# Mutating a minibinder against SlyA

The target is the transcriptional regulator SlyA from Pectobacterium carotovorum subsp. carotovorum: MELPLGSDLARLVRVWRALVDHRLKPLELTQTHWVTLHNIYHLPPGQSQIQLAKAIGIEQPSLVRTLDQLEEKGLITRHVCAHDRRAKRIMLTESAEPIIQAVNGVISHTRSEVLFGITPEQVDELALLVSRLEKNILALHENQA

The starting binder is an 86-residue miniprotein: MSKLKVLKIFPMKNSNGEEYLIVVVEAKDGEVGAFIVSLAELDENDELDEDYIKKHFKAFKISEEDVKEINEKVKEFLEKRRREKQ

Backbone model:
Amino acid sequence: MELPLGSDLARLVRVWRALVDHRLKPLELTQTHWVTLHNIYHLPPGQSQIQLAKAIGIEQPSLVRTLDQLEEKGLITRHVCAHDRRAKRIMLTESAEPIIQAVNGVISHTRSEVLFGITPEQVDELALLVSRLEKNILALHENQA
Amino acid sequence: MSKLKVLKIFPMKNSNGEEYLIVVVEAKDGEVGAFIVSLAELDENDELDEDYIKKHFKAFKISEEDVKEINEKVKEFLEKRRREKQ
């Protein structure tokens, strides 16, 4: 019986994120919190909520709730754009520094452990395949009526 | 092989008042990692067990010298912190 590729990839991402989540548990962040913080850090500064929701792959109402919680924790600020009051730019605060260092460090080290026994060449090949799959999917979406 | 460096240590408290340290390290080739350790995991000498540290940094293949470096920096940090609190 052939294994369903799509469900295998989904499970891989789920268990990988669960490992990171477990390691970050003392920070009292949900998985959604640290995923969101990680994306804010690695994207160009001052992303809008629309841009961030797209990058994370979640709906805007879910992102808004998460951003409210992160702002309440003092980890982000949101600023209204001068040319579009509906657009808010998201910035990390100074108080976020220890949290960001922990999130980035745990994610990076966990990645190294997950890749144990996998050569750099194999990692590059996998990244290329994933990129090609994403490109094919995006093209199909663009052609859909 | 390059020795592991402790870049930063940050104290934190959770909602229950339990204290933790975020320990940021740089391993060989500049690779950065972090681990979060409860102060409850320290022994009476403010040291973490060697196996505990190695478990958290398996991918770095850290040495006994690296373990000593981590524990030395944690002790220095905690000693300084106690003096400032008194």

The site is mostly helical, spanning target residues Arg23 to Glu28 and Glu97 to Glu113. The binder meets it with three strands, a loop and a helix. All structures and binding changes here are computational predictions, not observations. Each mutant is made from the incumbent, the best binder so far, and compared with it.

## 1. F57M

Binder Phe57, in the helix, only grazes target His109. What does F57M do?

Prediction: The mutation is harmful, and the model cannot place the mutant reliably. So light a contact hardly explains this, but the ring may support the binder's own helix.

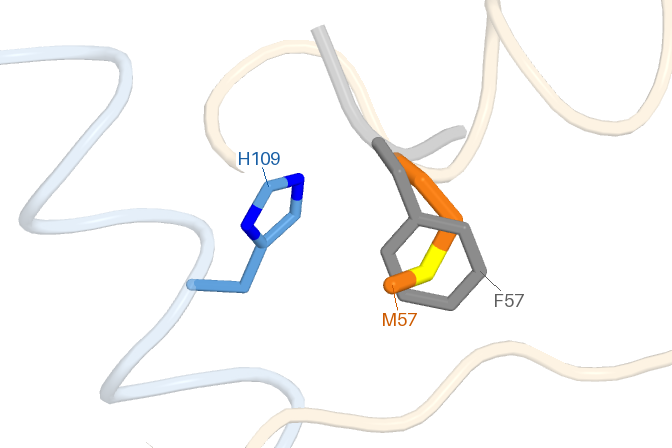
F57M is overlaid on the earlier pose near His109, with the old side chain gray, the new one orange and target residues blue. Here and below, any dashes link polar atoms that lie close in one sampled model; the text follows the consensus of the predictions, so the two can differ.

## 2. S15K

Binder Ser15, in the loop, hydrogen-bonds to target Glu28 through both backbone and side chain. How does S15K fare?

Prediction: It underperforms in silico. Lysine keeps the backbone bond but otherwise just rests against Glu28, forming no salt bridge. The lost hydroxyl bond probably matters more than the added charge.

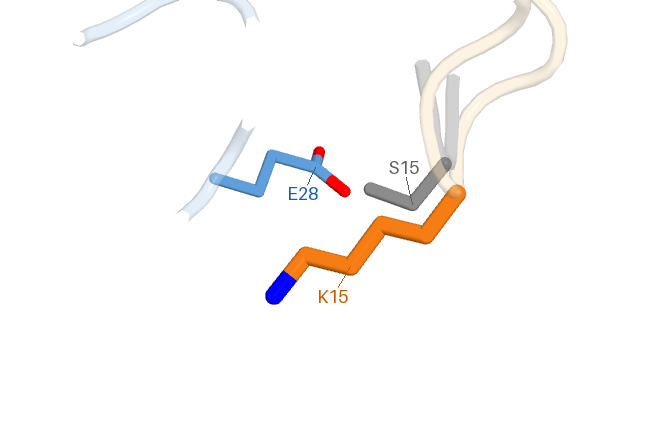
S15K is shown beside target Glu28.

## 3. M12I/E31S/A59K

Binder Met12 lies against target Leu27, Glu31 hydrogen-bonds to target Ser112, and Ala59 meets target Ser112 and Glu113. What follows from M12I/E31S/A59K?

Prediction: The set is expected to reduce affinity sharply, leaving no dependable pose. Branching at 12, shortening at 31 or bulk at 59 could each be responsible.

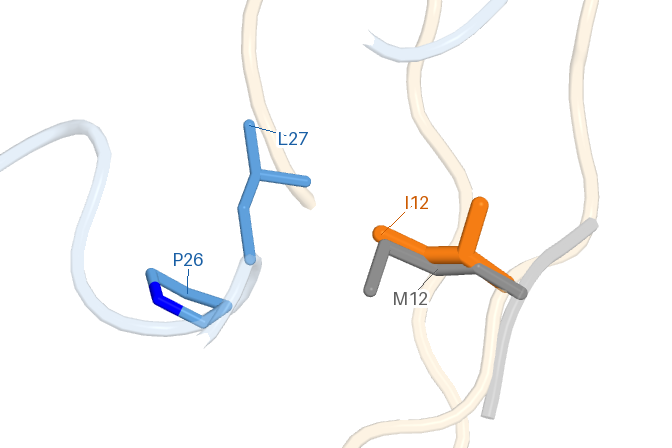
M12I is overlaid on the earlier pose near target Pro26 and Leu27.

## 4. F10M

Binder Phe10, in the first strand, covers target Glu97, Pro98 and Gln101. How does F10M compare?

Prediction: The mutant binds worse in the model, and its placement is uncertain. A flat ring likely covers the proline better than a flexible chain does.

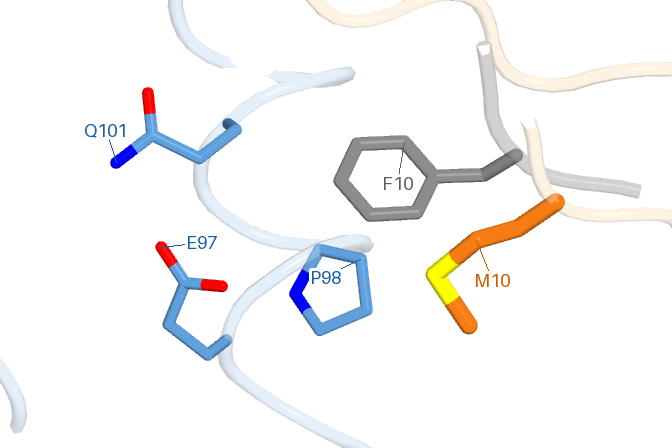
F10M is shown with target Glu97, Pro98 and Gln101.

## 5. F10L/M12Q/E31D

Binder Phe10 and Met12 contact the target around Pro98 and Leu27 respectively, while Glu31 bonds to target Ser112. What about F10L/M12Q/E31D?

Prediction: The combination is very damaging, with no trustworthy pose. Losing the ring may hurt again, but the other mutations cannot be cleared.

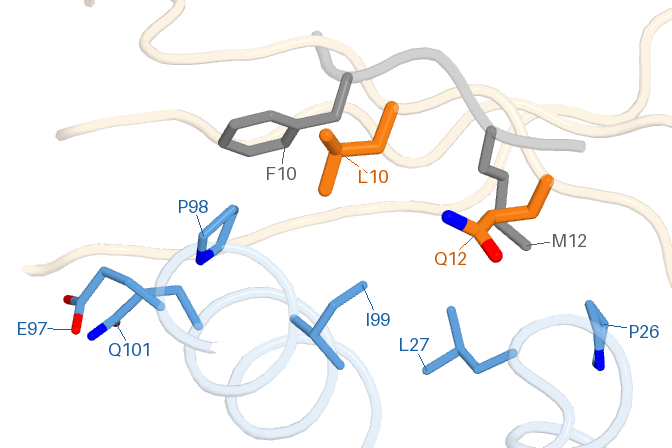
F10L and M12Q are shown near target Pro26, Leu27, Pro98 and Gln101.

## 6. N14A/V37A/A59V

Binder Asn14 leans on target Glu28, Val37 has no lasting target contact, and Ala59 touches target Ser112 and Glu113. What does N14A/V37A/A59V bring?

Prediction: It underperforms badly in silico and cannot be positioned with confidence. Trimming Val37 might loosen the binder's fold, though no mutation is isolated here.

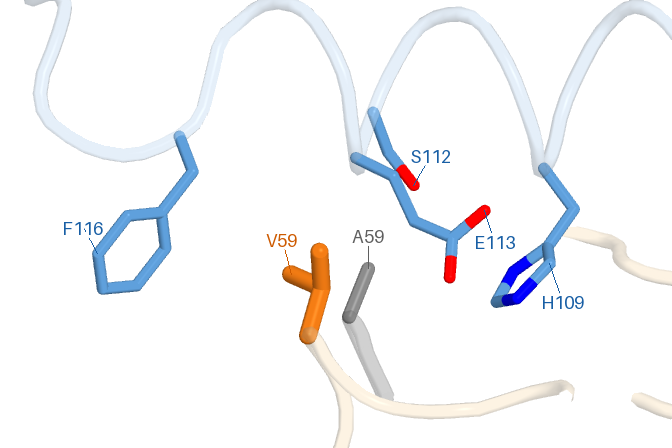
A59V is shown with target His109, Ser112, Glu113 and Phe116.

## 7. F57Y

Binder Phe57 brushes target His109. What happens when F57Y adds a hydroxyl to its ring?

Prediction: The mutation is strongly harmful, and no reliable pose emerges. Since methionine also loses, the position may need a ring that is wholly nonpolar, for reasons the target contact does not reveal.

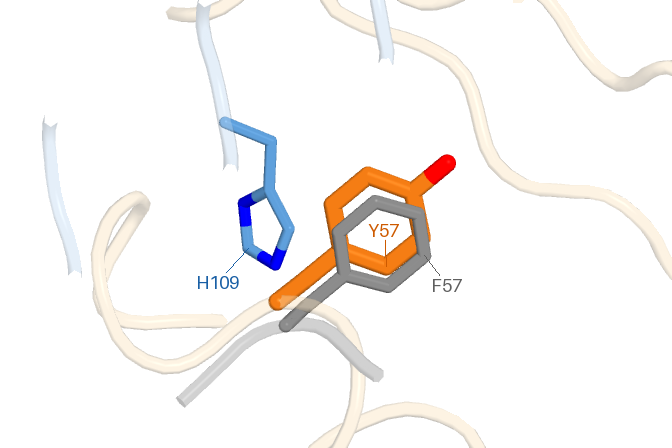
F57Y is shown beside target His109.

## 8. F10A/A34N/F57E

Binder Phe10 covers target Pro98 and its neighbors, Ala34 sits on target Gly105, and Phe57 skims target His109. How does F10A/A34N/F57E do?

Prediction: Modelled binding is far worse, with no settled pose. Two rings disappear and a small side chain grows, so several causes are plausible.

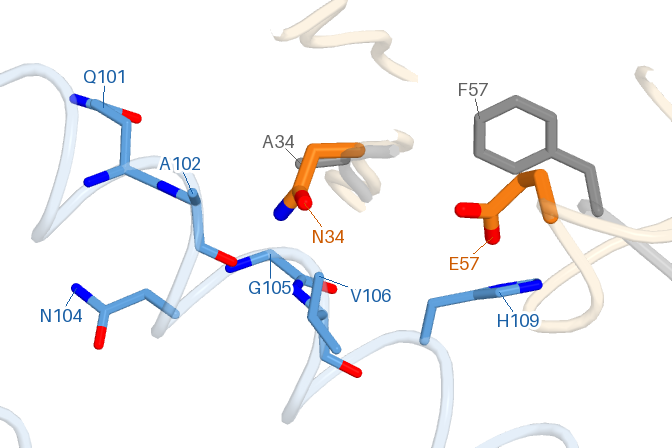
A34N and F57E are overlaid on the earlier pose near target Ala102, Gly105 and His109.

## 9. I36V

Binder Ile36, in the third strand, nestles against target Leu24, Pro26 and Leu27. What is the effect of I36V?

Prediction: A large loss of affinity is expected, and the pose becomes uncertain. Valine is only one carbon smaller, suggesting that this nonpolar patch needs close filling.

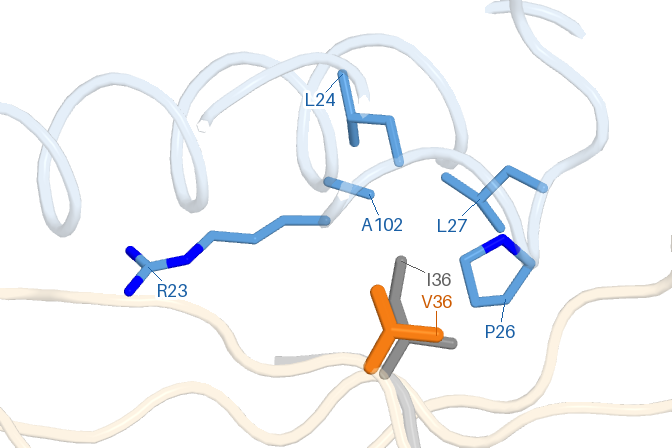
I36V is shown with target Leu24, Pro26 and Leu27.

## 10. K8L

Binder Lys8, in the first strand, forms a salt bridge with target Glu97. Where does K8L leave the design?

Prediction: It is highly damaging, and the model finds no convincing pose. Leucine can neither pair charges nor hydrogen-bond through its side chain, which probably suits this polar edge poorly.

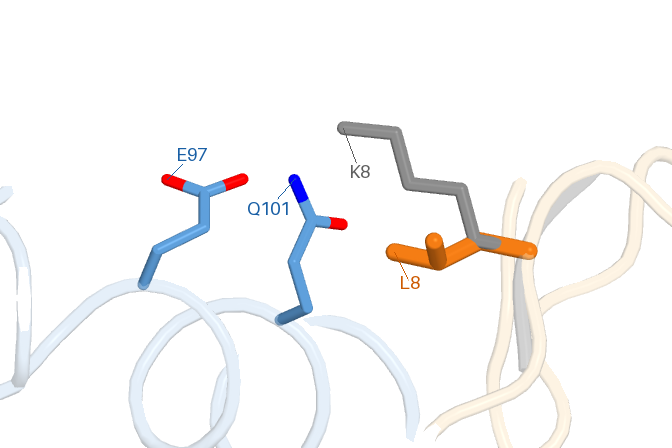
K8L is overlaid on the earlier pose near target Glu97 and Gln101.

## 11. A34N

Binder Ala34, in the third strand, rests on target Gly105. What does A34N do alone?

Prediction: The mutant binds much worse in the model and lacks a reliable placement. Glycine lets the target helix approach closely, likely leaving little room for asparagine. This mutation could suffice to explain mutant 8.

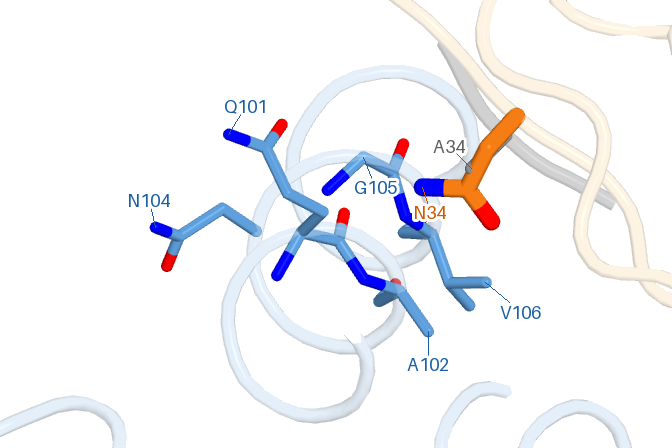
A34N is overlaid on the earlier pose near target Gln101, Ala102 and Gly105.

## 12. K8N/V32Q/H56Y

Binder Lys8 pairs with target Glu97, while Val32 and His56 make backbone hydrogen bonds to target Ser108 and His109 respectively. How does K8N/V32Q/H56Y fare?

Prediction: It outperforms in silico and becomes the incumbent, so all three mutations carry forward. Asn8 hydrogen-bonds to target Gln101, Gln32 keeps the Ser108 bond, and Tyr56 just reaches target Arg23. Binder Asn14 loosens its contact with target Glu28. No single mutation can be credited, but the salt bridge appears dispensable when another polar contact replaces it.

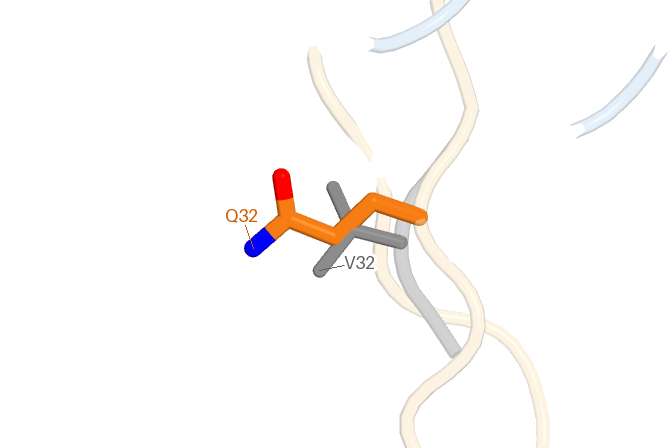
V32Q is shown, with no target residue near enough to draw.

## 13. N14A/Y52E/A59V

Binder Asn14 now grazes target Glu28, Tyr52 makes no persistent target contact, and Ala59 touches target Glu113. What comes of N14A/Y52E/A59V?

Prediction: The set is harmful. Ala14 skims target Pro26 and Glu28, Glu52 stays out of contact, and Val59 meets target Ser112, Glu113 and Phe116. Binder Met12, however, loses target Pro98. Wider contact at 59 does not ensure a gain overall.

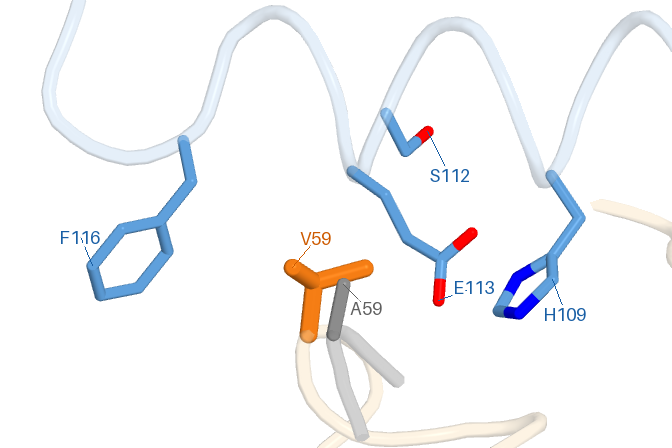
A59V is shown near target Ser112, Glu113 and Phe116, with the old binder overlaid on the new pose.

## 14. A59V

Binder Ala59, in the helix, lies against target Glu113. What does A59V do by itself?

Prediction: It is tolerated, with about the same result, and the incumbent stays. Valine likewise contacts Glu113. The loss in mutant 13 therefore probably involves N14A or Y52E.

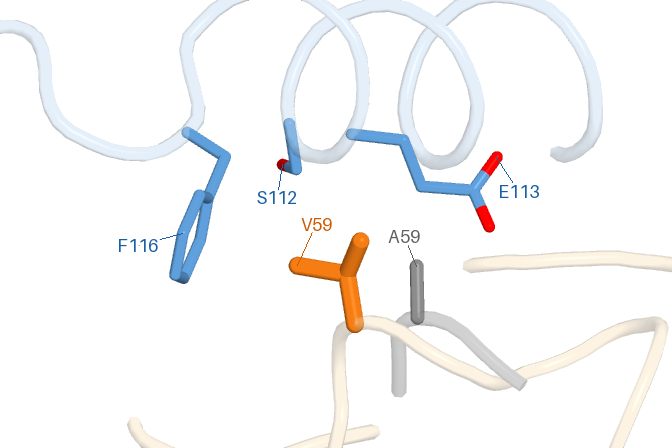
A59V is shown with target Ser112, Glu113 and Phe116.

## 15. S15Y

Binder Ser15 still holds target Glu28 by backbone and side-chain hydrogen bonds. How does S15Y compare?

Prediction: It is expected to reduce affinity greatly. The backbone bond survives, and both Tyr15 and binder Asn14 press against Glu28, but the side-chain bond is gone. As with lysine, bulk seems a poor substitute for a short hydrogen-bond donor.

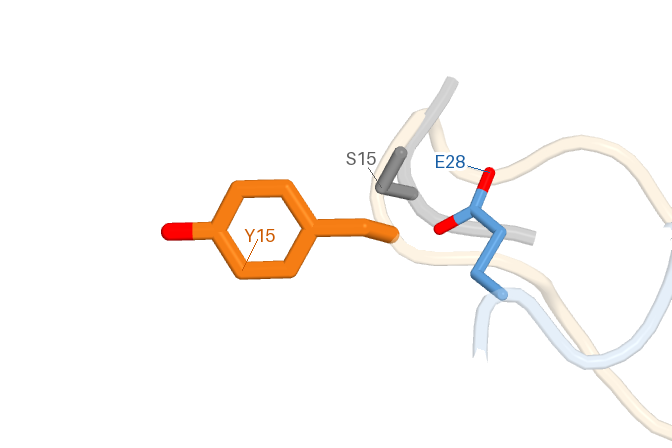
S15Y is shown beside target Glu28.

## 16. F10M/S15T/E31M

Binder Phe10 covers target Pro98 and Gln101, Ser15 bonds to target Glu28, and Glu31 bonds to target Ser112. What about F10M/S15T/E31M?

Prediction: The mutant underperforms by a wide margin in silico. Met10 keeps the same partners and Thr15 preserves the Glu28 bonds, but Met31 merely touches Ser112, and binder Met12 loses target Pro98. F10M, harmful alone earlier, may contribute alongside the lost hydrogen bond.

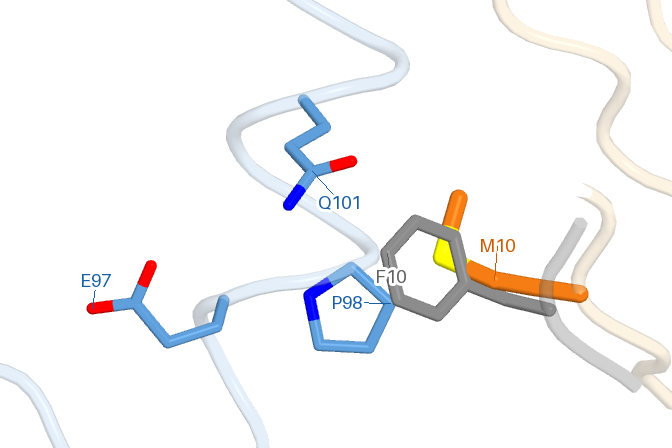
F10M is shown with target Glu97, Pro98 and Gln101.

## 17. I36Q

Binder Ile36 fits against target Leu24, Pro26 and Leu27. What does I36Q do here?

Prediction: It is severely damaging, with no credible pose. An amide would find little to bond with among these nonpolar side chains. Together with valine, this suggests that both size and hydrophobicity count.

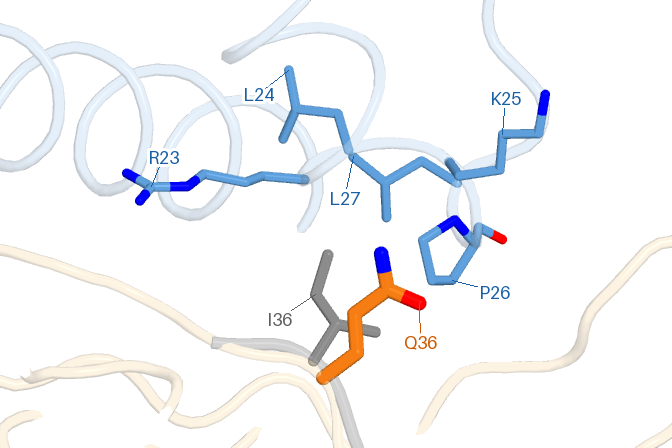
I36Q is overlaid on the earlier pose near target Leu24, Pro26 and Leu27.

## 18. M12H

In the incumbent, binder Met12, in the first strand, contacts target Pro98 and Ile99. How does M12H fare?

Prediction: It is expected to enhance affinity greatly, and the mutant becomes the incumbent. His12 hydrogen-bonds to the backbone of target Pro26 and lies against target Leu27. Binder Asn14 regains target Glu28 and Tyr56 settles against target Arg23 and His109, although Tyr20 loses target Leu27. Histidine probably suits this spot by combining a flat packing surface with a well-aimed donor.

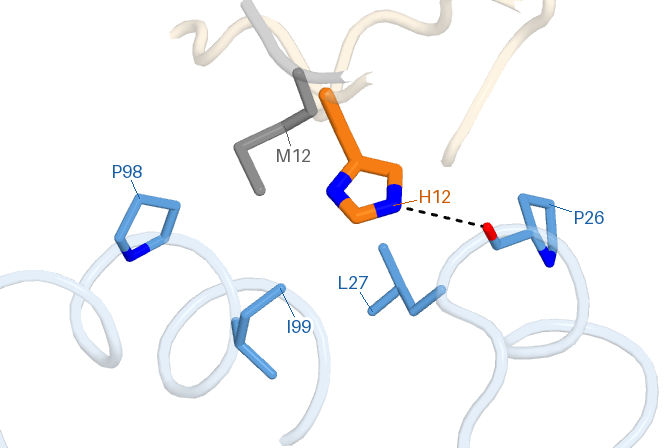
M12H is shown with target Pro26, Leu27, Pro98 and Ile99.

## 19. H12R/I22Y/I36V

Binder His12 engages target Pro26 and Leu27, Ile22 touches target Leu27, Pro98 and Ala102, and Ile36 meets target Leu24, Pro26 and Leu27. What follows from H12R/I22Y/I36V?

Prediction: Modelled binding is far worse, and the pose is unreliable. I36V was already damaging alone in the starting design. Arginine may also disrupt the Pro26 bond and tyrosine may crowd the interface, but neither is isolated.

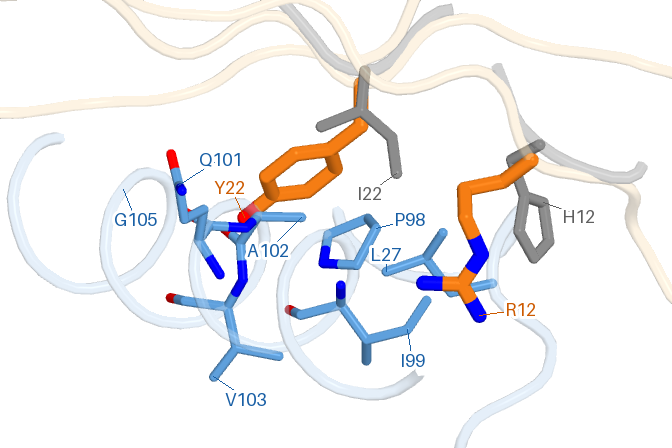
I22Y and H12R are overlaid on the earlier pose near target Leu27, Pro98 and Ala102.

## What does SlyA want from a binder?

The best design is mutant 18, carrying K8N/M12H/V32Q/H56Y: MSKLKVLNIFPHKNSNGEEYLIVVVEAKDGEQGAFIVSLAELDENDELDEDYIKKYFKAFKISEEDVKEINEKVKEFLEKRRREKQ

It is predicted to bind far better than the start, with a confidently modelled interface.

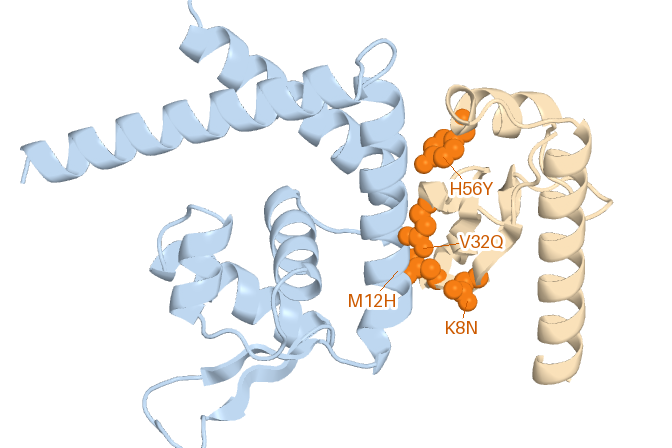
The whole final complex is shown, with the target pale blue, the binder pale orange and side chains that differ from the start as orange spheres.

The predictions favor a closely fitted nonpolar center: binder Ile36 on target Leu24, Pro26 and Leu27, Phe10 on target Pro98, and small Ala34 over target Gly105. Binder Ile22 bridges target Leu27 and Pro98, though it was never changed alone.

Around this center, they favor compact hydrogen-bonding side chains: binder His12 to the backbone of target Pro26, Ser15 to target Glu28, and a polar residue at 8, such as asparagine facing target Gln101. Binder Tyr56, Phe57 and Phe60 gather at target His109, and Gln32 bonds through its backbone to target Ser108. The individual value of Asn8, Gln32 and Tyr56 remains unresolved. Binder position 59 accepts alanine or valine.

The predictions argue against shrinking Ile36 or making it polar, enlarging Ala34, replacing Phe10 or Phe57, putting leucine at 8, or placing long side chains at 15.